# Building a binder against a RelE-family toxin, one substitution at a time

The target is a bacterial toxin of the RelE/StbE family; RelE toxins are known for cutting messenger RNA.

Target sequence: MTVRQTSQFKKELKKARKQGKEMAAMDKAVSLLQNCEALPPKFKDHALTGDWKGYRECHLSPDWLLVYMIENDVLVLTLTRTGSHAEIFGK

The binder is an antibody Fv, the paired variable domains VH and VL. Residues are numbered sequentially along each chain as shown.

Starting design: VH: QVQLVQSGAELKKPGASVKLSCKASGYTFTDHDISWVKQATGQGLEWIGEIDIDDGDTYYNEKFKGRATLTADKSTSTAYMELRSLRSEDSAVYFCARLLENNAMGIWGTGTTVTVSS VL: DIQMTQSPSSLSASVGDRVTITCKASDHGFVFLAWYQQKPGQAPRLLISGVSDLETGVPSRFSGSGTGKDYTLTISSLQPEDFATYYCQQISWFSSTFGGGTKVEIK

Here is the predicted structure of the unmutated complex.
Amino acid sequence: MTVRQTSQFKKELKKARKQGKEMAAMDKAVSLLQNCEALPPKFKDHALTGDWKGYRECHLSPDWLLVYMIENDVLVLTLTRTGSHAEIFGK
Amino acid sequence: QVQLVQSGAELKKPGASVKLSCKASGYTFTDHDISWVKQATGQGLEWIGEIDIDDGDTYYNEKFKGRATLTADKSTSTAYMELRSLRSEDSAVYFCARLLENNAMGIWGTGTTVTVSS
Amino acid sequence: DIQMTQSPSSLSASVGDRVTITCKASDHGFVFLAWYQQKPGQAPRLLISGVSDLETGVPSRFSGSGTGKDYTLTISSLQPEDFATYYCQQISWFSSTFGGGTKVEIK
Repeated sequence: MTVRQTSQFKKELKKARKQGKEMAAMDKAVSLLQNCEALPPKFKDHALTGDWKGYRECHLSPDWLLVYMIENDVLVLTLTRTGSHAEIFGK
Repeated sequence: QVQLVQSGAELKKPGASVKLSCKASGYTFTDHDISWVKQATGQGLEWIGEIDIDDGDTYYNEKFKGRATLTADKSTSTAYMELRSLRSEDSAVYFCARLLENNAMGIWGTGTTVTVSS
Repeated sequence: DIQMTQSPSSLSASVGDRVTITCKASDHGFVFLAWYQQKPGQAPRLLISGVSDLETGVPSRFSGSGTGKDYTLTISSLQPEDFATYYCQQISWFSSTFGGGTKVEIK
């Protein structure tokens, strides 16, 4: 699966690194998604609804989310947002 | 048209420092990260590091950490790489490159040759 | 620290040949992979980003593929302008490593 990232995701990932978030969690999640493999239950991976319909989220660690979208017809994974629930949804 | 124009060739002695420039034009300088790459004569490419032009954050290849410093001047749209304590193995062509969203090097500079002679 | 082992280091081919260049990663944990072409005295040129995304202006005879640790650049029908050195690049979030290069020479 081809991986892409948004400008906002790239910026938010740099922020997460500065906050001391463990990048291994992001590496693991993206590697599994890129290879079309299921995320382990601890990631609590699920579809989003409402304004985020078509997107999914998983939990990389406490209060650290990954929001992404998969376009199965063209096999593209887009990394859309990352950060706390408040940063992504409380704006 | 997007261009990265690099400074001219440098001849240095061991132990000296060099500061290379990379002048960007044709785009909004703060919108894209800049990476630096070394290529010794007849050798492959080696990543040195990158700088986020917008906030000034830098990331380095461990081999160059402590000797290389990446900076930028937003007012002149110019990125810089300083390399200290030069050795003969630092003789190489040094490229700057503008990164795409996926961090591939989409636009490359013209290259600067650094020669370190004992 | 992810090393990229690129093979072969050189090859000889004729115009019209199918050429395959491989890169093998020493570990997982990178997200993006790119391929570059470099001719003598020139800066490298980006051919493919994101494993398989062909860059604008790059001919469709170039293709990239791969998963896990094994990645391939293919030139379906070699043209005279394709004799060059090719490099793969693994791209982690905050670091990068190039392969050692593959020189494609005229037979």

All structures and binding outcomes here are computed predictions; nothing has been measured.

The starting design sits mainly on the target's helices, and its two chains divide the work. VH brings acids to a basic patch: Asp33 pairs with target Lys10 and Lys14, Asp52 with Lys14, and Asp55 and Asp57 with Lys18. VH Tyr59 lies against target Arg17, while VH Glu101 and Asn103 add hydrogen bonds. VL covers a greasier area. Its Trp93 reaches target Phe9, Leu13, Met26, Val30 and Leu79, with Phe94, Val31 and Phe32 close by.

Each step below is tested against the running best, which changes only when a variant is predicted to do better. Try to guess each answer before reading it.

## Step 1: CDR-H2, CDR-L2 and CDR-L3

Q: VH Asp52 forms a salt bridge with target Lys14. VL Ser52 sits at the edge, near target Thr2. VL Phe94 contacts target Leu13, Lys14, Arg17 and Met23. What's the predicted effect of VH Asp52 to Thr, VL Ser52 to Lys and VL Phe94 to Tyr together?

A: Negative. The running best stays as it is. VH Thr52 hardly reaches Lys14, and VL Lys52 makes no more of Thr2 than Ser did. VL Tyr94 gains a hydrogen bond to target Asp27 but loses Leu13 and Lys14. Losing a negative charge opposite a lysine probably hurts, though the three substitutions can't be separated.

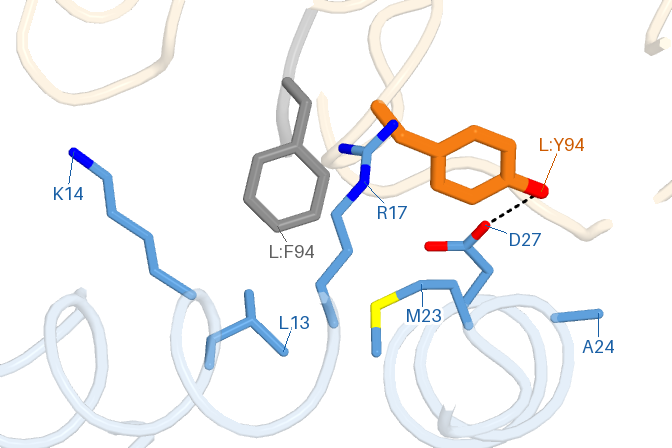
Close-up of VL Phe94 to Tyr with target Leu13, Lys14, Arg17, Met23, Ala24 and Asp27; the old side chain is gray, the new one orange and the target blue. These views use one predicted model apiece and draw its polar contacts as dashes; the discussion ignores those that don't recur across predictions.

## Step 2: CDR-H2 and CDR-L3

Q: VH Asp57 pairs with target Lys18. VL Trp93 fills the greasy area and hydrogen-bonds to target Asp27. Does combining VH Asp57 to Asn with VL Trp93 to Tyr strengthen the predicted binding?

A: No, binding is expected to stay about the same, so the running best is kept. VH Asn57 loses the salt bridge. VL Tyr93 still touches target Leu13 and Met26 and gains a hydrogen bond to Gln5, but gives up Phe9, Val30 and Leu79. The whole pose shifts, and VH Glu50 and Glu101 pick up salt bridges with target Arg17 and Lys10. These new charge pairs may offset the losses.

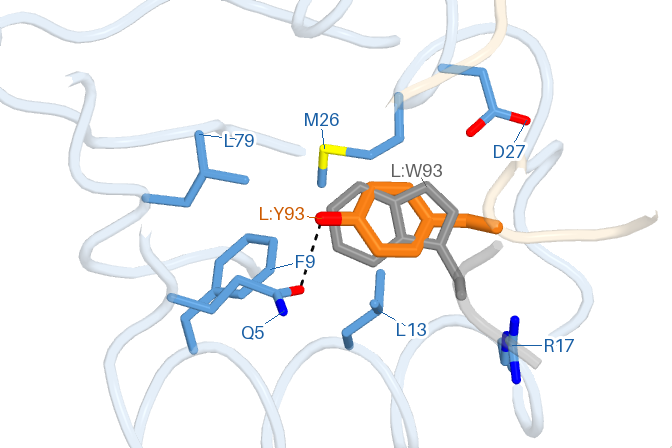
Close-up of VL Trp93 to Tyr with target Gln5, Phe9, Leu13, Arg17, Met26, Asp27 and Leu79.

## Step 3: CDR-H2 and CDR-L1

Q: VH Asp57 is again the partner of target Lys18, and VL Phe32 rests on target Val3 and Gln5. Might the variant with VH Asp57 to Leu and VL Phe32 to Tyr be expected to bind the target more poorly?

A: Yes, much poorer binding is predicted, and the running best stands. VH Leu57 still lies against Lys18, but without a charge to pair with it. VL Tyr32 keeps Val3 and hydrogen-bonds to Gln5. The lost charge pair is a likely contributor, but the pair of substitutions doesn't show how much each one costs.

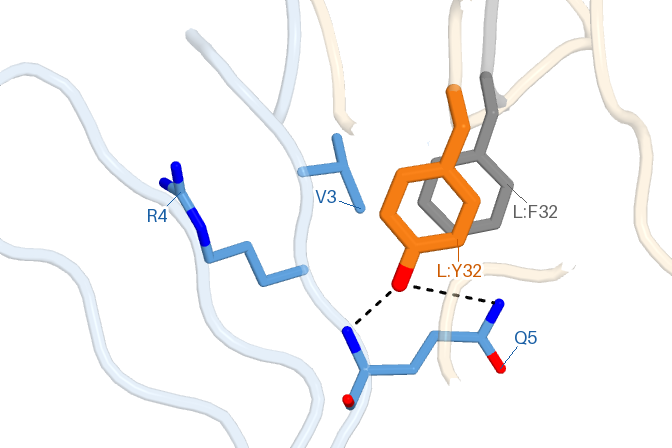
Close-up of VL Phe32 to Tyr with target Val3, Arg4 and Gln5.

## Step 4: CDR-L3

Q: VL Trp93 contacts target Phe9, Leu13, Met26, Val30 and Leu79, and hydrogen-bonds to Asp27. What's the predicted effect of VL Trp93 to Phe?

A: Positive. This substitution is carried forward. VL Phe93 touches the same five greasy residues, and its backbone now makes the hydrogen bond to Asp27. VH Glu101 moves to a salt bridge with target Lys10, while VH Asp33 loses its salt bridges. A smaller, fully nonpolar ring probably suits this greasy site better.

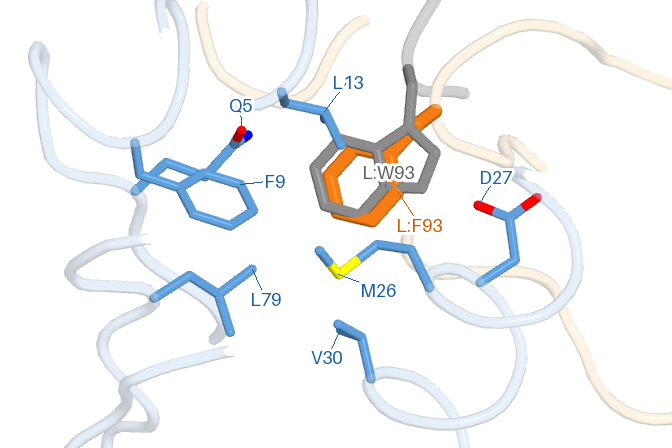
Close-up of VL Trp93 to Phe with target Gln5, Phe9, Leu13, Met26, Asp27, Val30 and Leu79.

## Step 5: CDR-H3

Q: VH Glu101 now holds a salt bridge with target Lys10. Does VH Glu101 to Asp strengthen the predicted binding?

A: No, binding is modelled as about the same, and the running best keeps Glu. VH Asp101 forms the same salt bridge. Both side chains carry a negative charge, which seems to matter more here than the small difference in length.

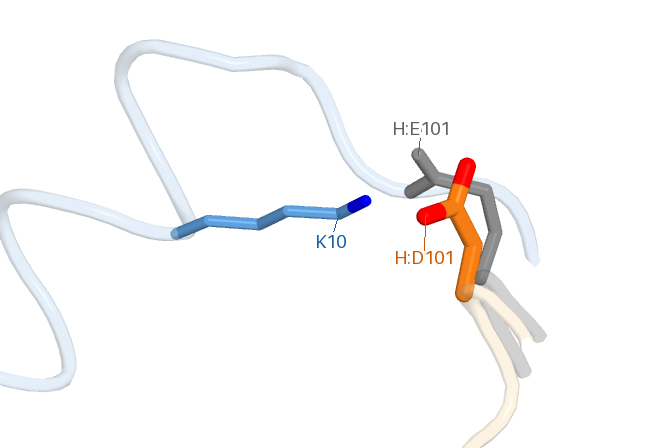
Close-up of VH Glu101 to Asp with target Lys10.

## Step 6: CDR-L1

Q: VL Val31 touches target Val3 and Val30, and its backbone hydrogen-bonds to Gln34. Might the VL Val31 to Ala variant be expected to bind the target more poorly?

A: No; predicted binding is similar, and Val stays in the running best. VL Ala31 loses Val3 but keeps Val30 and the backbone bond. That bond doesn't depend on the side chain, which may be why trimming it costs so little.

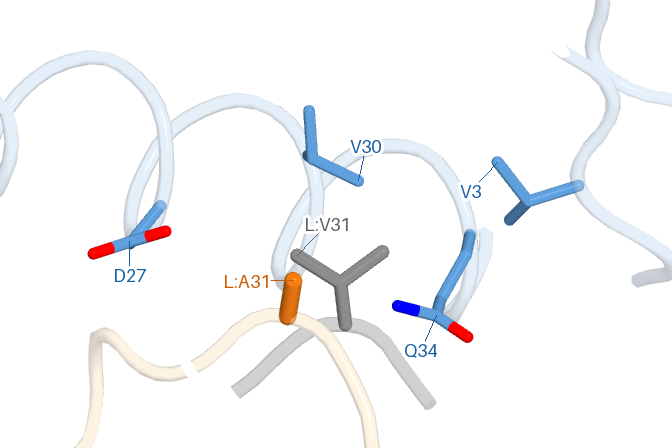
Close-up of VL Val31 to Ala with target Val3, Asp27, Val30 and Gln34.

## Step 7: CDR-H3, CDR-L1 and CDR-L3

Q: VH Leu99 has no steady contact with the target. VL Gly29 lies near target Asp27, Lys28 and Ser31, and VL Ser92 lies near Asp27; neither does much. What's the predicted effect of VH Leu99 to Asn, VL Gly29 to Leu and VL Ser92 to Gln together?

A: Positive. All three substitutions join the running best. VL Leu29 now lies against Lys28, and VL Gln92 contacts and hydrogen-bonds to Asp27. VH Asn99 still touches nothing steadily. Longer side chains probably help VL reach the helix, but no single substitution can claim the gain.

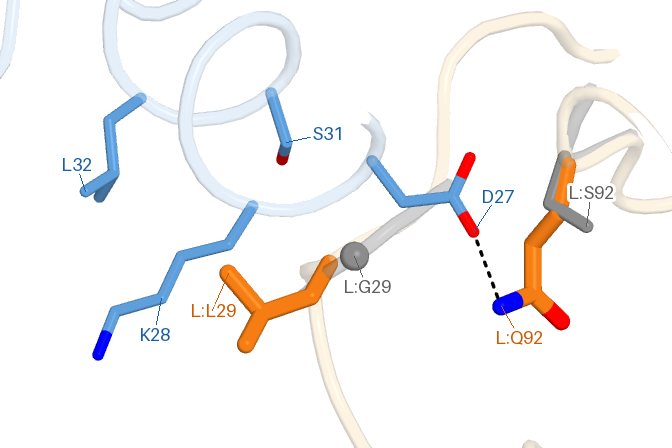
Close-up of VL Gly29 to Leu and VL Ser92 to Gln with target Asp27, Lys28, Ser31 and Leu32.

## Step 8: CDR-H2

Q: VH Asp57 pairs with target Lys18. Does VH Asp57 to Ile, made alone, strengthen the predicted binding?

A: No, binding is predicted to get weaker, and Asp stays in the running best. VH Ile57 still rests against Lys18, but the salt bridge is gone. A greasy side chain seems a poor trade for a charge that matches the lysine.

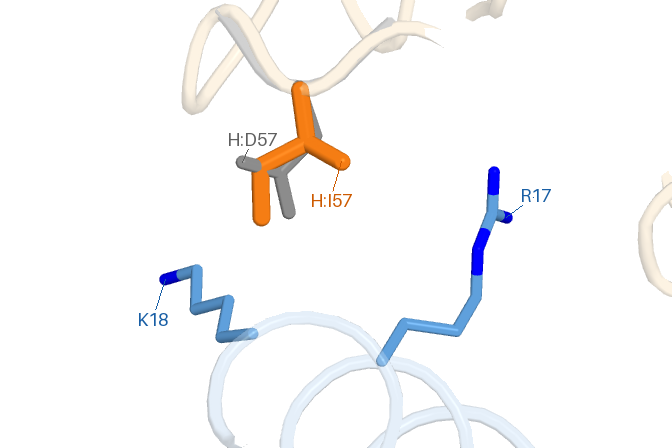
Close-up of VH Asp57 to Ile with target Arg17 and Lys18, the old binder laid onto the new pose.

## Step 9: CDR-L1 and CDR-L3

Q: VL Leu29 lies on target Lys28. VL Phe93 covers Phe9, Leu13, Met26, Asp27, Val30 and Leu79. Might the variant with VL Leu29 to Gly and VL Phe93 to Trp, both returns to the starting residues, be expected to bind the target more poorly?

A: Yes, poorer binding is expected, so neither return is kept. VL Gly29 loses Lys28, and VL Trp93 loses Val30. VH Glu101 also gives up its salt bridge with Lys10. The smaller ring at VL 93 probably fits better, as in step 4, though the loss of Leu29 may share the blame.

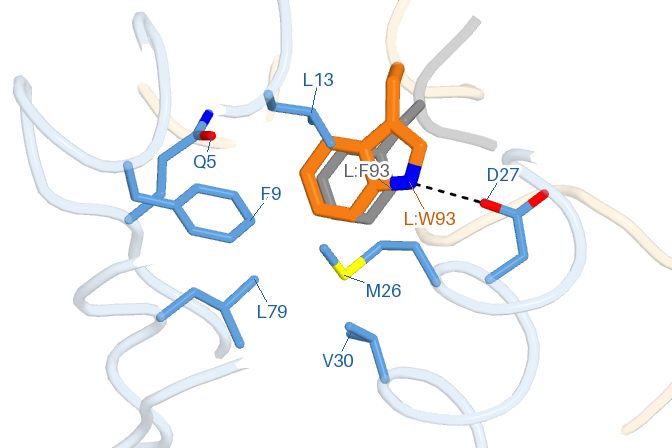
Close-up of VL Phe93 to Trp with target Gln5, Phe9, Leu13, Met26, Asp27, Val30 and Leu79.

## Step 10: CDR-L1 and CDR-L3

Q: VL Phe30 hydrogen-bonds to target Ser31 and Gln34 through its backbone. VL Ser95 has no steady target contact. What's the predicted effect of VL Phe30 to Ser with VL Ser95 to Ile?

A: Positive. Both substitutions join the running best. VL Ser30 keeps both backbone bonds, and VL Ile95 still touches nothing steadily. The new contacts come from neighbors: VL His28 reaches target Leu32, and VL Leu29 adds Ala24 and Asp27. A smaller residue at VL 30 may give those neighbors room, but the contacts don't settle it.

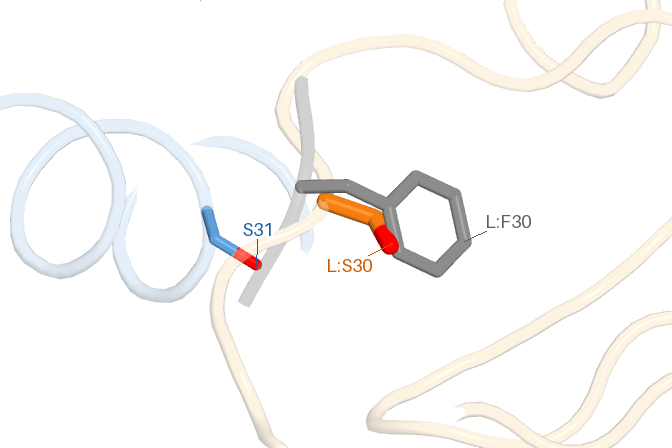
Close-up of VL Phe30 to Ser with target Ser31.

## Step 11: CDR-L1 and CDR-L3

Q: VL His28 touches target Leu32, VL Phe32 touches Val3, and VL Phe93 fills the greasy site. Does combining VL His28 to Trp, VL Phe32 to Thr and VL Phe93 to Ile strengthen the predicted binding?

A: No, binding is predicted to be far weaker, and the running best is unchanged. The model can't place this variant reliably, so its new contacts can't be read. Removing two aromatic rings from the greasy side is a plausible cause, but the three substitutions remain tangled.

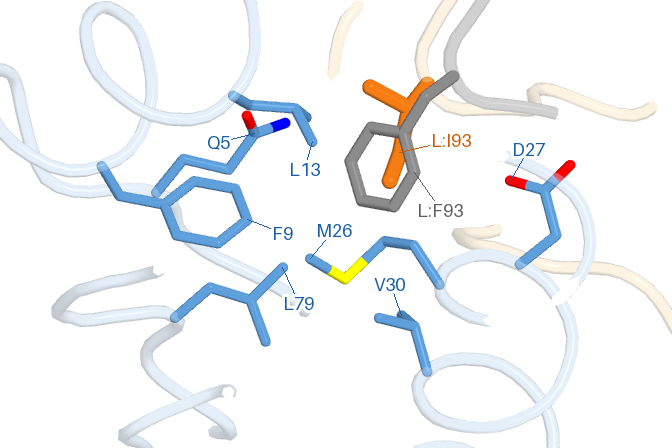
Close-up of VL Phe93 to Ile with target Gln5, Phe9, Leu13, Met26, Asp27, Val30 and Leu79.

## Step 12: CDR-L2 and CDR-L3

Q: VL Asp53 sits at the margin near target Thr2. VL Gln92 contacts and hydrogen-bonds to Asp27. Might the variant with VL Asp53 to Asn and VL Gln92 to Thr be expected to bind the target more poorly?

A: Yes, much poorer binding is expected, and the running best holds. VL Asn53 stays marginal, while VL Thr92 loses the hydrogen bond. The backbone bond from VL Phe93 to Asp27 disappears too. Thr is shorter than Gln and probably can't reach as well, though the part played by Asn53 is unknown.

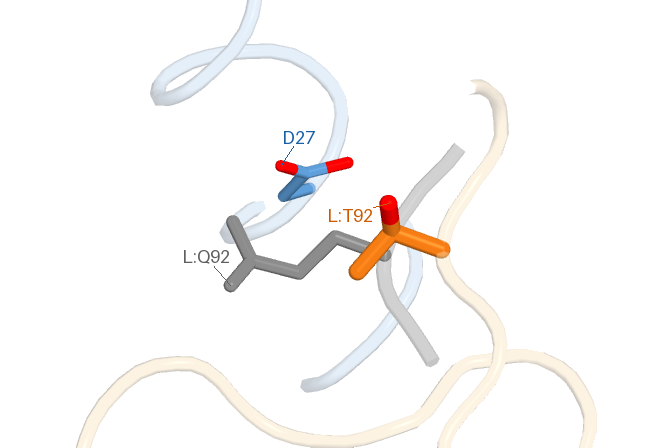
Close-up of VL Gln92 to Thr with target Asp27.

## Step 13: CDR-H3, CDR-L1 and CDR-L2

Q: VH Met105 has no steady target contact. VL Ser30 bonds to target Ser31 and Gln34 through its backbone, and VL Asp53 is marginal near Thr2. What's the predicted effect of VH Met105 to Phe, VL Ser30 to Phe and VL Asp53 to Asn together?

A: Negative. The running best stays. VL Phe30 keeps the bond to Ser31 but loses Gln34, and neither VH Phe105 nor VL Asn53 makes a steady contact. VL His28 and Leu29 lose several of theirs. The bulk of Phe30 may disturb these neighbors, but the other two substitutions can't be ruled out.

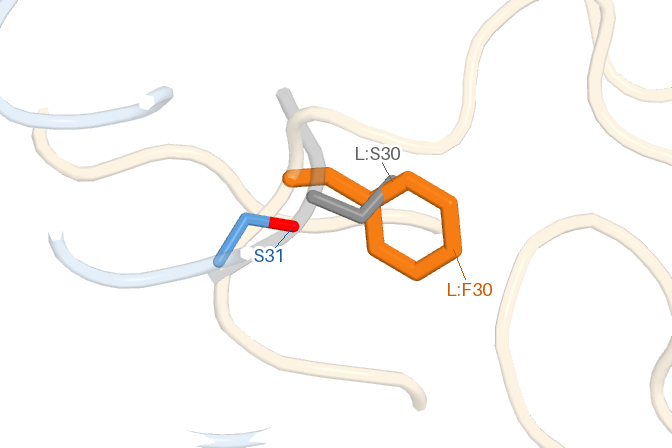
Close-up of VL Ser30 to Phe with target Ser31.

## Step 14: CDR-L1

Q: VL Leu29 contacts target Ala24, Asp27 and Lys28, and the backbone of VL Ser30 bonds to Ser31 and Gln34. Does VL Leu29 to Ser with VL Ser30 to Gly strengthen the predicted binding?

A: No, binding is expected to get weaker, so Leu29 and Ser30 remain. VL Ser29 makes only marginal contact, and VL Gly30 keeps Ser31 but loses Gln34. The shorter, polar Ser probably can't replace Leu's greasy contact, though Gly30 may add to the loss.

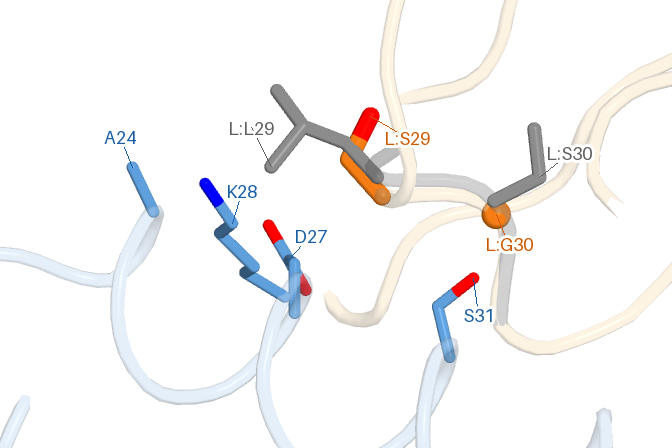
Close-up of VL Leu29 to Ser and VL Ser30 to Gly with target Ala24, Asp27, Lys28 and Ser31.

## Step 15: CDR-H2

Q: VH Tyr59 lies against target Arg17. Might the VH Tyr59 to Glu variant be expected to bind the target more poorly?

A: Yes, far poorer binding is predicted, and Tyr stays. VH Glu59 does form a salt bridge with Arg17, and VH Asp33 and Asp54 gain salt bridges with Lys10 and Lys11. Against that, VH Glu101 loses Lys10, and VL His28 and Leu29 lose contacts. The contacts don't fully explain so large a drop; the aromatic ring may simply be worth more here than one more acid.

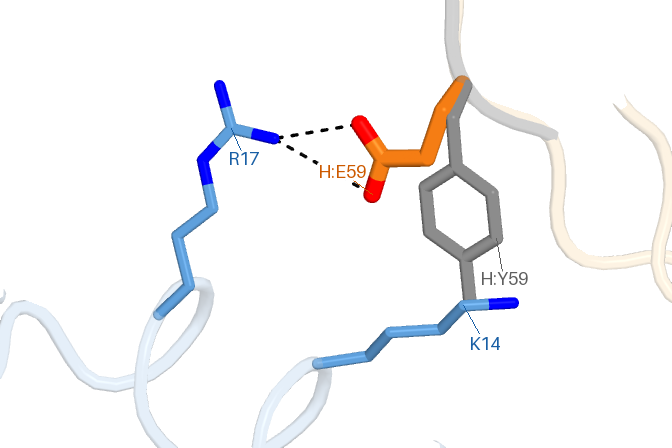
Close-up of VH Tyr59 to Glu with target Lys14 and Arg17, the old binder laid onto the new pose.

## The design that comes out ahead

The overall best is the running best set in step 10, predicted to bind far better than the starting design. It carries VH Asn99 and VL Leu29, Ser30, Gln92, Phe93 and Ile95.

Final design: VH: QVQLVQSGAELKKPGASVKLSCKASGYTFTDHDISWVKQATGQGLEWIGEIDIDDGDTYYNEKFKGRATLTADKSTSTAYMELRSLRSEDSAVYFCARNLENNAMGIWGTGTTVTVSS VL: DIQMTQSPSSLSASVGDRVTITCKASDHLSVFLAWYQQKPGQAPRLLISGVSDLETGVPSRFSGSGTGKDYTLTISSLQPEDFATYYCQQIQFFISTFGGGTKVEIK

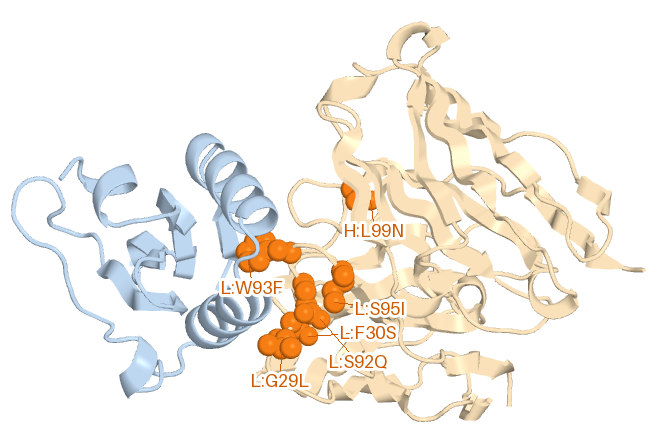
The whole final complex, with the target pale blue, the binder pale orange and the side chains that differ from the start as orange spheres.

## What this target wants from a binder

The predictions favor acids on VH facing the target's basic patch. Asp57 is the clearest case: Ile alone weakens predicted binding, and Leu does badly in company, although Asn is tolerated alongside a shifted pose. At VH 101, either acid serves. More acid is not always better, since VH 59 favors Tyr over Glu beside Arg17.

On VL, position 93 favors Phe in the greasy site formed by Phe9, Leu13, Met26, Val30 and Leu79. Trp is predicted to be weaker there, and Ile appears only in a variant that fails badly as a group. Next to it, the predictions favor a side chain at VL 92 long enough to hydrogen-bond with Asp27, as Gln does, and a greasy one at VL 29, where Leu reaches Ala24 and Lys28. VL 30 works through its backbone, and small Ser looks better than Phe. These three lessons rest on combined substitutions, so they are less certain. VL 31 tolerates trimming to Ala.

The things to avoid are swapping a well-paired acid for a greasy residue, crowding VL 30, and stripping aromatic rings from the greasy side.